Student: How can a small protein grip a site made of exposed strand edges and greasy side chains, ringed by charges?

Tutor: It must satisfy backbone hydrogen bonds while covering nonpolar surface. Our target is a peptidase S24/S26A/S26B/S26C domain-containing protein from an unclassified Porphyromonas. Every structure and binding effect here is a model prediction, not an experimental finding.

Student: The target reads: MDTRLCRVLVLDNEVFFAQILKELETGKRVTIFAKGWSMLPMIWQERDTLLLAPLSVDSISLGRIVLVKLSDKRYVIHRIVKMDGEQLTLRGDGNPYQIELCTKSQVLAELVGVKRNGKMMMRGSKRWAIFEHLWPRHPLLRRALLRIYRRLNSISL

The starting 64-residue minibinder reads: QYTYRFSEKTGMYATYRVEDKGDYKILYLTIYKKYDKEPYNYRFEIPKEKWNKKYVGFFDFYDQ

A model of the two together, with the target as the first chain:
Amino acid sequence: MDTRLCRVLVLDNEVFFAQILKELETGKRVTIFAKGWSMLPMIWQERDTLLLAPLSVDSISLGRIVLVKLSDKRYVIHRIVKMDGEQLTLRGDGNPYQIELCTKSQVLAELVGVKRNGKMMMRGSKRWAIFEHLWPRHPLLRRALLRIYRRLNSISL
Amino acid sequence: QYTYRFSEKTGMYATYRVEDKGDYKILYLTIYKKYDKEPYNYRFEIPKEKWNKKYVGFFDFYDQ
Repeated sequence: MDTRLCRVLVLDNEVFFAQILKELETGKRVTIFAKGWSMLPMIWQERDTLLLAPLSVDSISLGRIVLVKLSDKRYVIHRIVKMDGEQLTLRGDGNPYQIELCTKSQVLAELVGVKRNGKMMMRGSKRWAIFEHLWPRHPLLRRALLRIYRRLNSISL
Repeated sequence: QYTYRFSEKTGMYATYRVEDKGDYKILYLTIYKKYDKEPYNYRFEIPKEKWNKKYVGFFDFYDQ
């Protein structure tokens, strides 16, 4: 068995998430690596690690960030911004306008931590609360702030 | 599908090995991240029809 260097990982989504979900089913928290910019400014792709937890009784609540398999088979890790019975509205913090609709049964896990440069930000911390409660919801304001944030941090989309 | 590029620019690299079980392969992946003391270990069972040699390992510089 030769150990080799990996520059790019390409896996079928179902292969990847089946293993992640299998680990979550044992009651363990599972780390994955951030991909995409849809949770800016809270989460940076290719830098941050994401700590997923099995669902608890409070996981499906307004403001929580959840892993969901959408009906179009995409997997997203986005914030719950509206709840109406069994229906959830999700929006990435980096999306001024785009939302997703799903049901509670489509929720797979909760994001409970983000680690950057060796430092963990846990759900319930003051910094987490800033992203949860103070990151603007108004689309035009959010778009403006995201544009400024990306320019200051040299993020090209 | 799931695509992740490991960049020394972001302080990450990964190593892997593969076990061939005939009808499927087992991918053992270890990801190292700058500032994290412990590496991250993953095990994926990959059906033969979903395995693509060109997409695991060094694609742009070390084609296998």

The first candidate is I31V/F59T. Binder strand residues I31 and F59 rest on target F33 and V8, respectively. How does it bind compared with the start?

Tutor: More tightly, by prediction, so it becomes the working design. V31 keeps target F33, while T59 packs against target L5 and C6 and hydrogen-bonds to the L5 backbone. That bond may help, but neither substitution is tested alone.

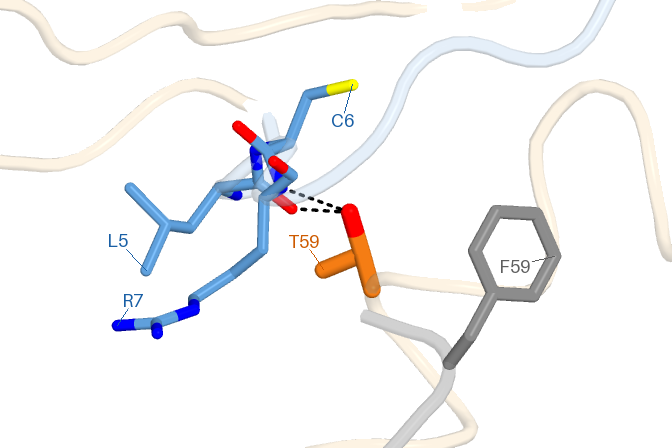
F59T beside target L5, C6 and R7, with the old side chain gray, the new one orange and target residues blue. Here and below, any dashes link polar atoms that lie close in one sampled model; a bond that most other predictions lack is treated as absent in the text.

Student: Binder loop residue K9 has no lasting target contact. Does K9R retain less affinity?

Tutor: No, predicted affinity is about the same, and K9 stays. Arginine finds no steady partner either.

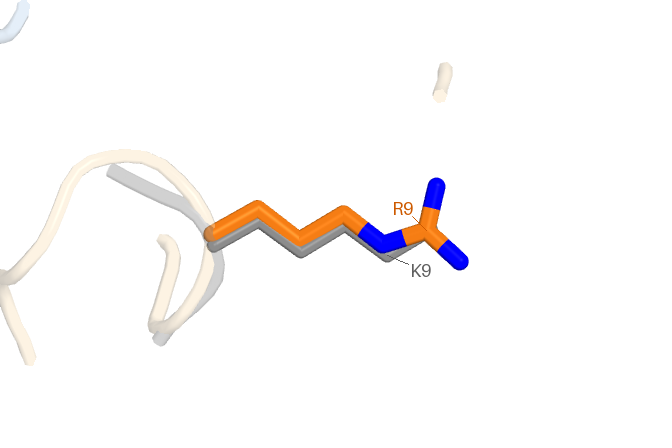
K9R, with no target residue near enough to draw.

Student: Binder F61, in a loop, also lacks steady contact. Could F61Y tighten the hold?

Tutor: No, the modelled hold stays similar, so F61 remains. Tyrosine reaches target R7, apparently to little benefit.

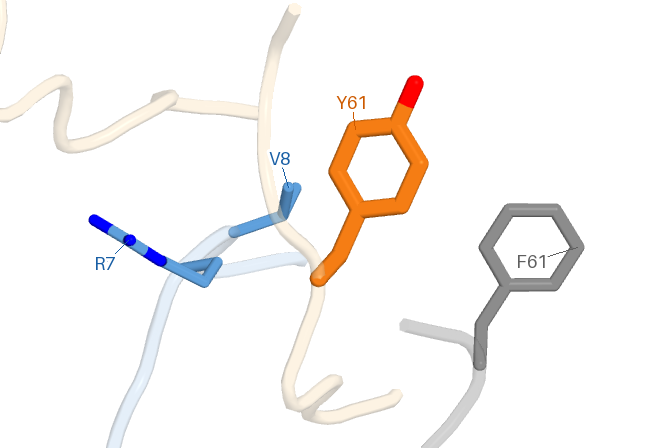
F61Y with target R7 and V8.

Student: Binder A14 pairs its strand backbone with target C6. What does A14L do to complex formation?

Tutor: It is predicted to favour it, and L14 is adopted. Leucine keeps the pairing and adds packing on target C6, probably filling space that alanine leaves empty.

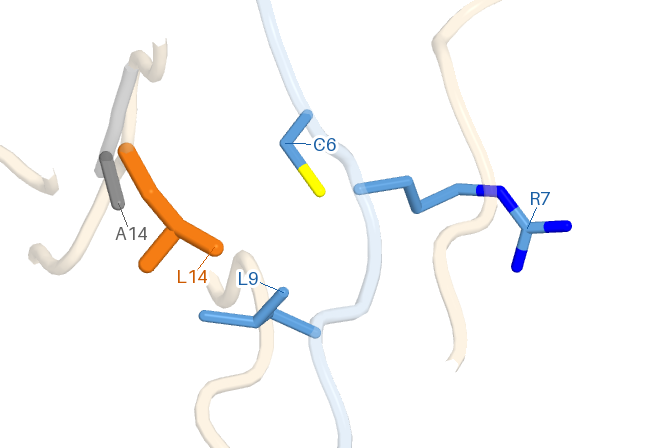
A14L with target C6, R7 and L9.

Student: Binder strand residue E45 only grazes target Q19 and K22. How does E45L compare?

Tutor: It is expected to bind much as the working design does, so E45 stays. Leucine merely brushes target Q19, probably burying little.

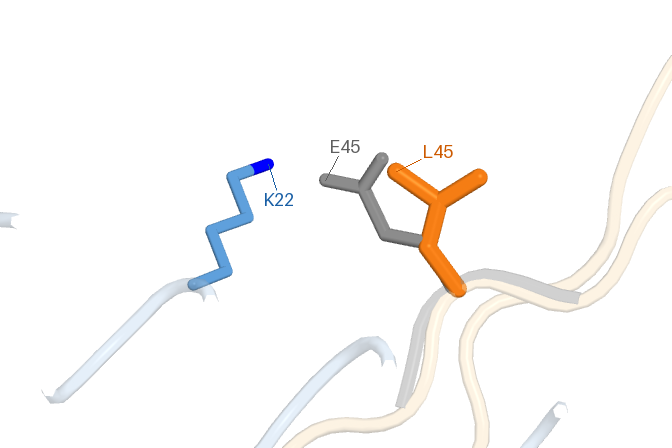
E45L with target K22.

Student: Binder F61 now lies against target L5, C6 and R7, its backbone bonded to L5. Does F61Y retain less affinity in this setting?

Tutor: No, it is predicted to hold more, and Y61 is carried forward. Tyrosine keeps the packing but not the backbone bond. The binder's N-terminus also shifts, with Q1 bonding to target D12 and Y2 pairing with target N13 instead of L11. Local contacts don't explain the gain, but a substitution's effect can evidently depend on its background.

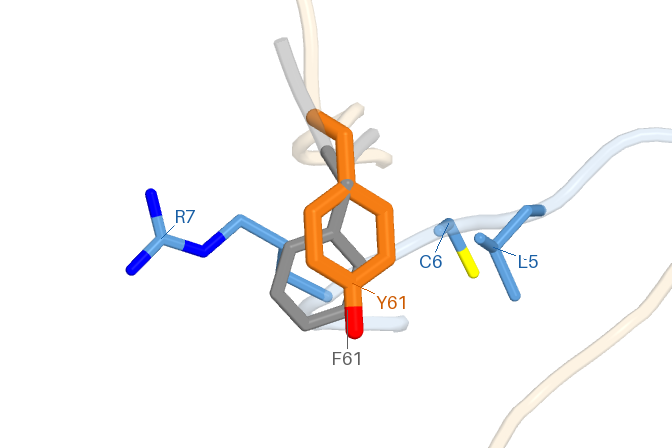
F61Y with target L5, C6 and R7.

Student: Binder strand residue Y4 now pairs with target L11, packs on F16 and K35, and hydrogen-bonds to N13 and the F33 backbone. Binder R17 touches target M1. Could Y4K/R17K tighten the hold?

Tutor: No, the predicted hold is far looser, and both are dropped. Each lysine only skims the target. Losing tyrosine's network is the likelier cause, though the pair isn't separated.

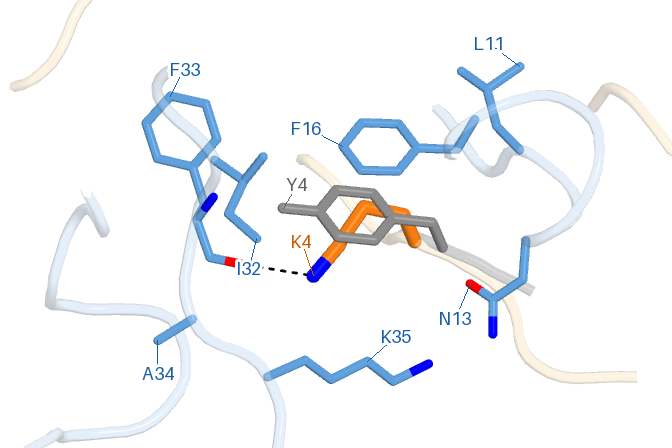
Y4K with target L11, N13, F16, I32, F33, A34 and K35.

Student: Binder strand residue T3 contacts target V10 and L11, while loop residue Y55 packs and pairs with target D12. What is the forecast for T3I/Y55G?

Tutor: Complex formation is predicted to be disfavoured, so neither is kept. I3 touches only target V10, and G55 keeps the backbone pairing without the packing. Either loss could matter, as could glycine's flexibility.

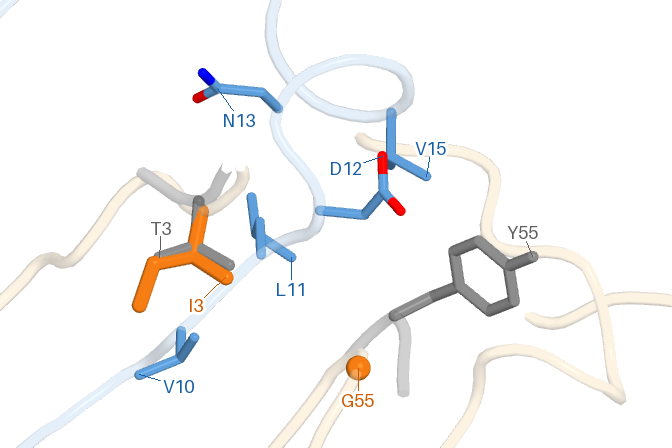
T3I/Y55G with target V10, L11, D12, N13 and V15.

Student: Binder loop residue Y35 leans on target N117. How does Y35E bind?

Tutor: About like the working design, in the model, so Y35 stays. Glutamate also reaches target N117, suggesting that this contact needs no ring.

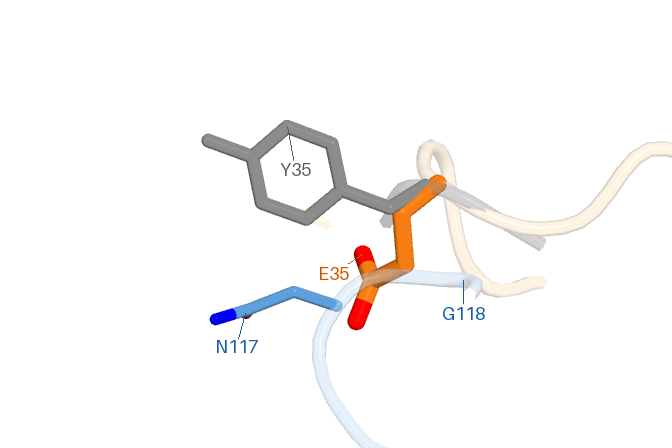
Y35E with target N117 and G118.

Student: Binder Y61 covers target L5, C6 and R7. Does Y61N retain less affinity?

Tutor: No, computed affinity is similar, and Y61 remains. Asparagine contacts only target R7, but hydrogen-bonds to it, perhaps offsetting the lost packing.

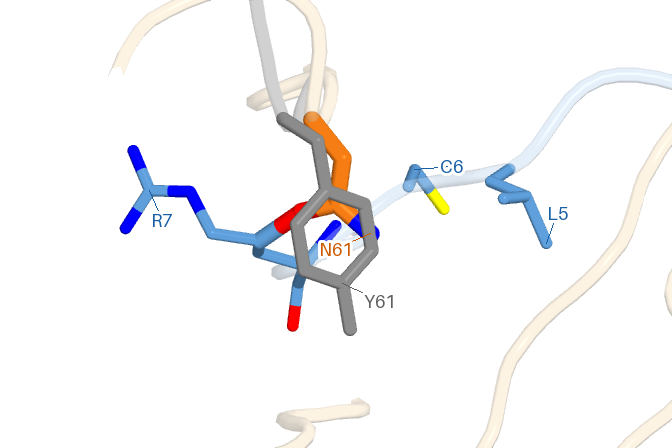
Y61N with target L5, C6 and R7.

Student: Binder loop residue D36 forms a salt bridge with target K115, and strand residue F58 sits on target L9. Could D36Q/F58L tighten the hold?

Tutor: No, the predicted hold stays similar, and neither is adopted. Q36 hydrogen-bonds to target K115 and L58 still meets target L9, so each plausibly fills the old role.

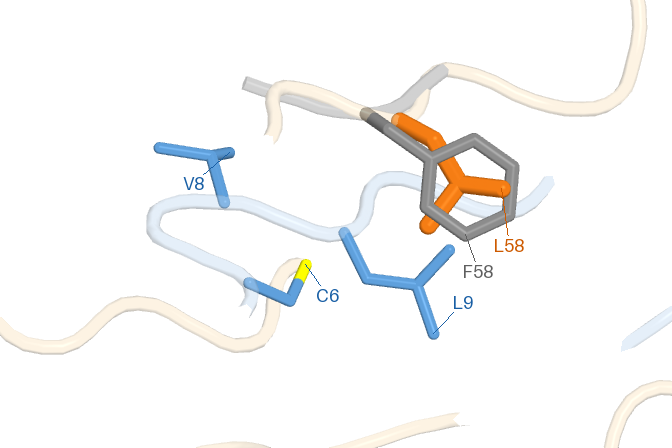
F58L with target C6, V8 and L9.

Student: Besides Y4's network around target L11 and F16, binder loop residue K33 packs on target F33 and bonds to the target's E46 backbone. What does Y4L/K33D do to complex formation?

Tutor: It is predicted to disfavour it, and both are discarded. L4 touches target F33 and pairs with L9 instead of L11, a slip in strand register. D33 loses steady contact, perhaps being too short and repelled by target E46. Either could be responsible.

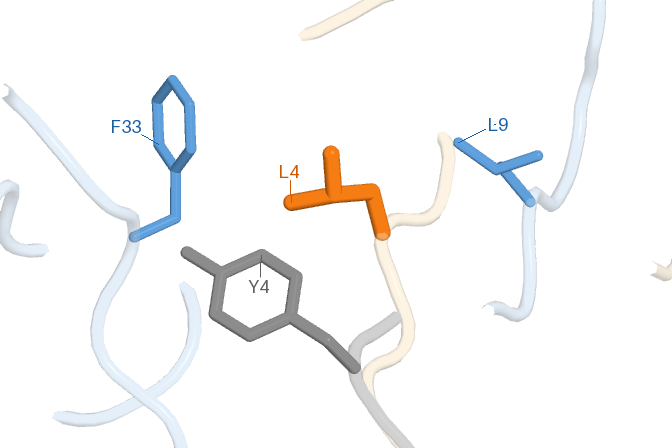
Y4L with target L9 and F33.

Student: Back at binder Y35, against target N117, how does Y35L compare?

Tutor: Predicted binding is essentially unchanged, so Y35 stays. Leucine keeps that contact, as glutamate does, so the position looks tolerant.

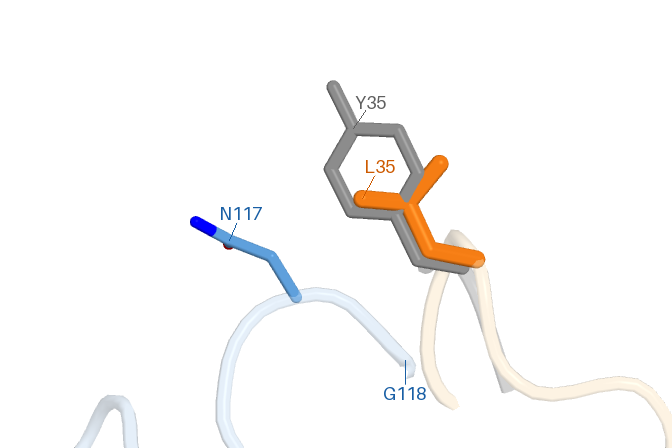
Y35L with target N117 and G118.

Student: Binder Q64, at the C-terminus, has no persistent contact. Does Q64D retain less affinity?

Tutor: No, expected affinity is about equal, and Q64 remains. The added charge finds no steady partner.

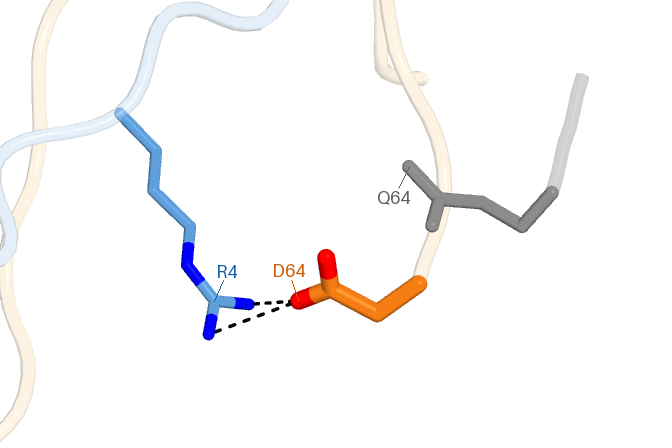
Q64D with target R4.

Student: Binder strand residue F44 nestles against target L11, F16 and Q19. Could F44T tighten the hold?

Tutor: No, the modelled hold is looser, so F44 stays. Threonine touches target V15 and Q19 but misses L11 and F16, probably leaving that greasy patch poorly covered. Binder E45 also loses the salt bridge it now has with target K22.

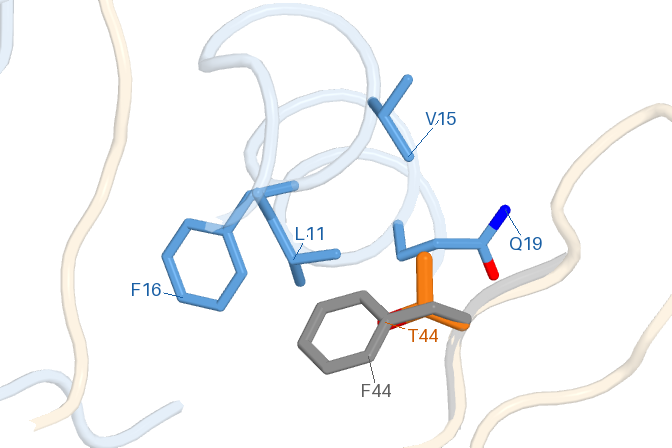
F44T with target L11, V15, F16 and Q19.

Student: Binder Y55 packs and pairs with target D12. What does Y55F do to complex formation?

Tutor: It is predicted to leave it about the same, and Y55 is retained. Phenylalanine preserves both interactions, so the hydroxyl seems dispensable.

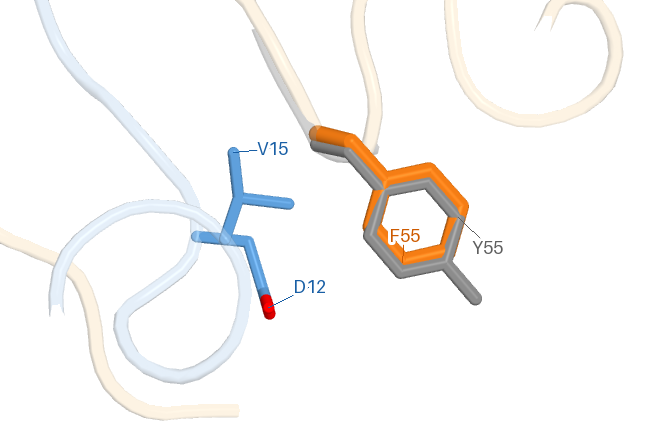
Y55F with target D12 and V15.

Student: Binder L14 pairs with target C6 and currently packs on C6 and V8. How does L14V bind?

Tutor: More weakly than the working design, by prediction, so L14 stays. Valine keeps target C6 but loses V8, and the binder's N-terminal pairing shifts. Since alanine also trails leucine, reach probably matters.

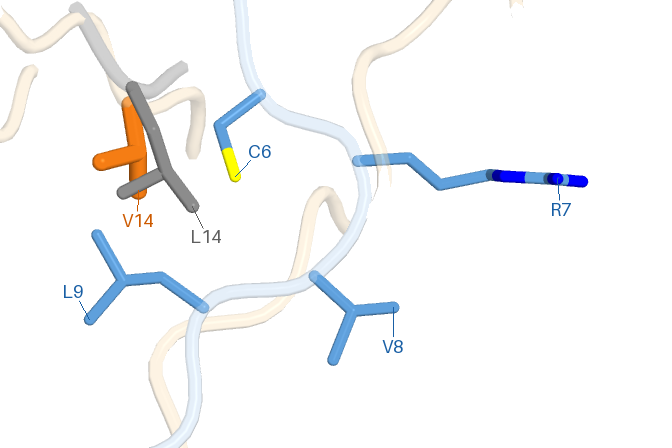
L14V with target C6, R7, V8 and L9.

Student: With binder F44 on target L11, F16 and Q19, does F44R retain less affinity?

Tutor: Yes, far less by prediction, and it is rejected. Arginine makes no steady contact and the binder's pose shifts. Like threonine, it fails to cover the nonpolar patch, where burying a charge would probably be costly too.

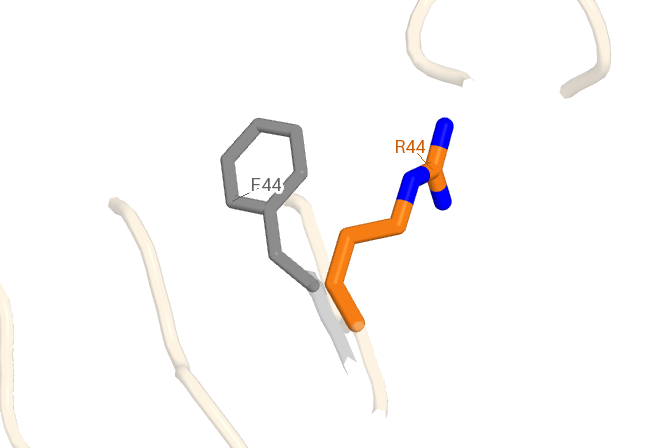
F44R, with no target residue near enough to draw.

Student: Which design comes out best overall?

Tutor: The one carrying A14L/I31V/F59T/F61Y, predicted to bind far better than the start, with a confidently modelled interface.

Its sequence is: QYTYRFSEKTGMYLTYRVEDKGDYKILYLTVYKKYDKEPYNYRFEIPKEKWNKKYVGFTDYYDQ

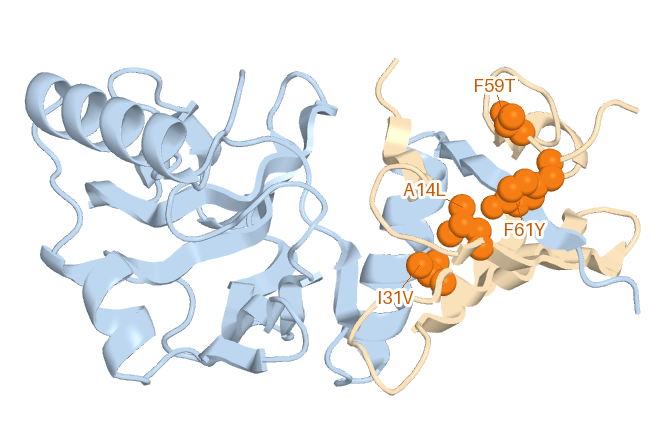
The final complex, target pale blue and binder pale orange, with side chains that differ from the start as orange spheres.

Student: So what does this target want from a binder?

Tutor: The predictions favour backbone pairing along the target's stretch from R4 to N13, backed by nonpolar packing. The clearest side-chain preferences are phenylalanine at binder 44, over target L11 and F16, and leucine at binder 14, reaching target C6 and V8. Tyrosine at binder 4 offers both packing and hydrogen bonds, though it is only replaced alongside other substitutions. Likewise, V31 and T59 are supported only as a pair. At binder 61, tyrosine or asparagine suits target R7, depending on background, and either tyrosine or phenylalanine serves at binder 55.

Binder positions 9, 35, 45 and 64 tolerate the substitutions tried, with no predicted gain. The models argue against shortening binder L14, placing a small polar or charged residue at 44, and combinations that strip the ring from 4 or 55.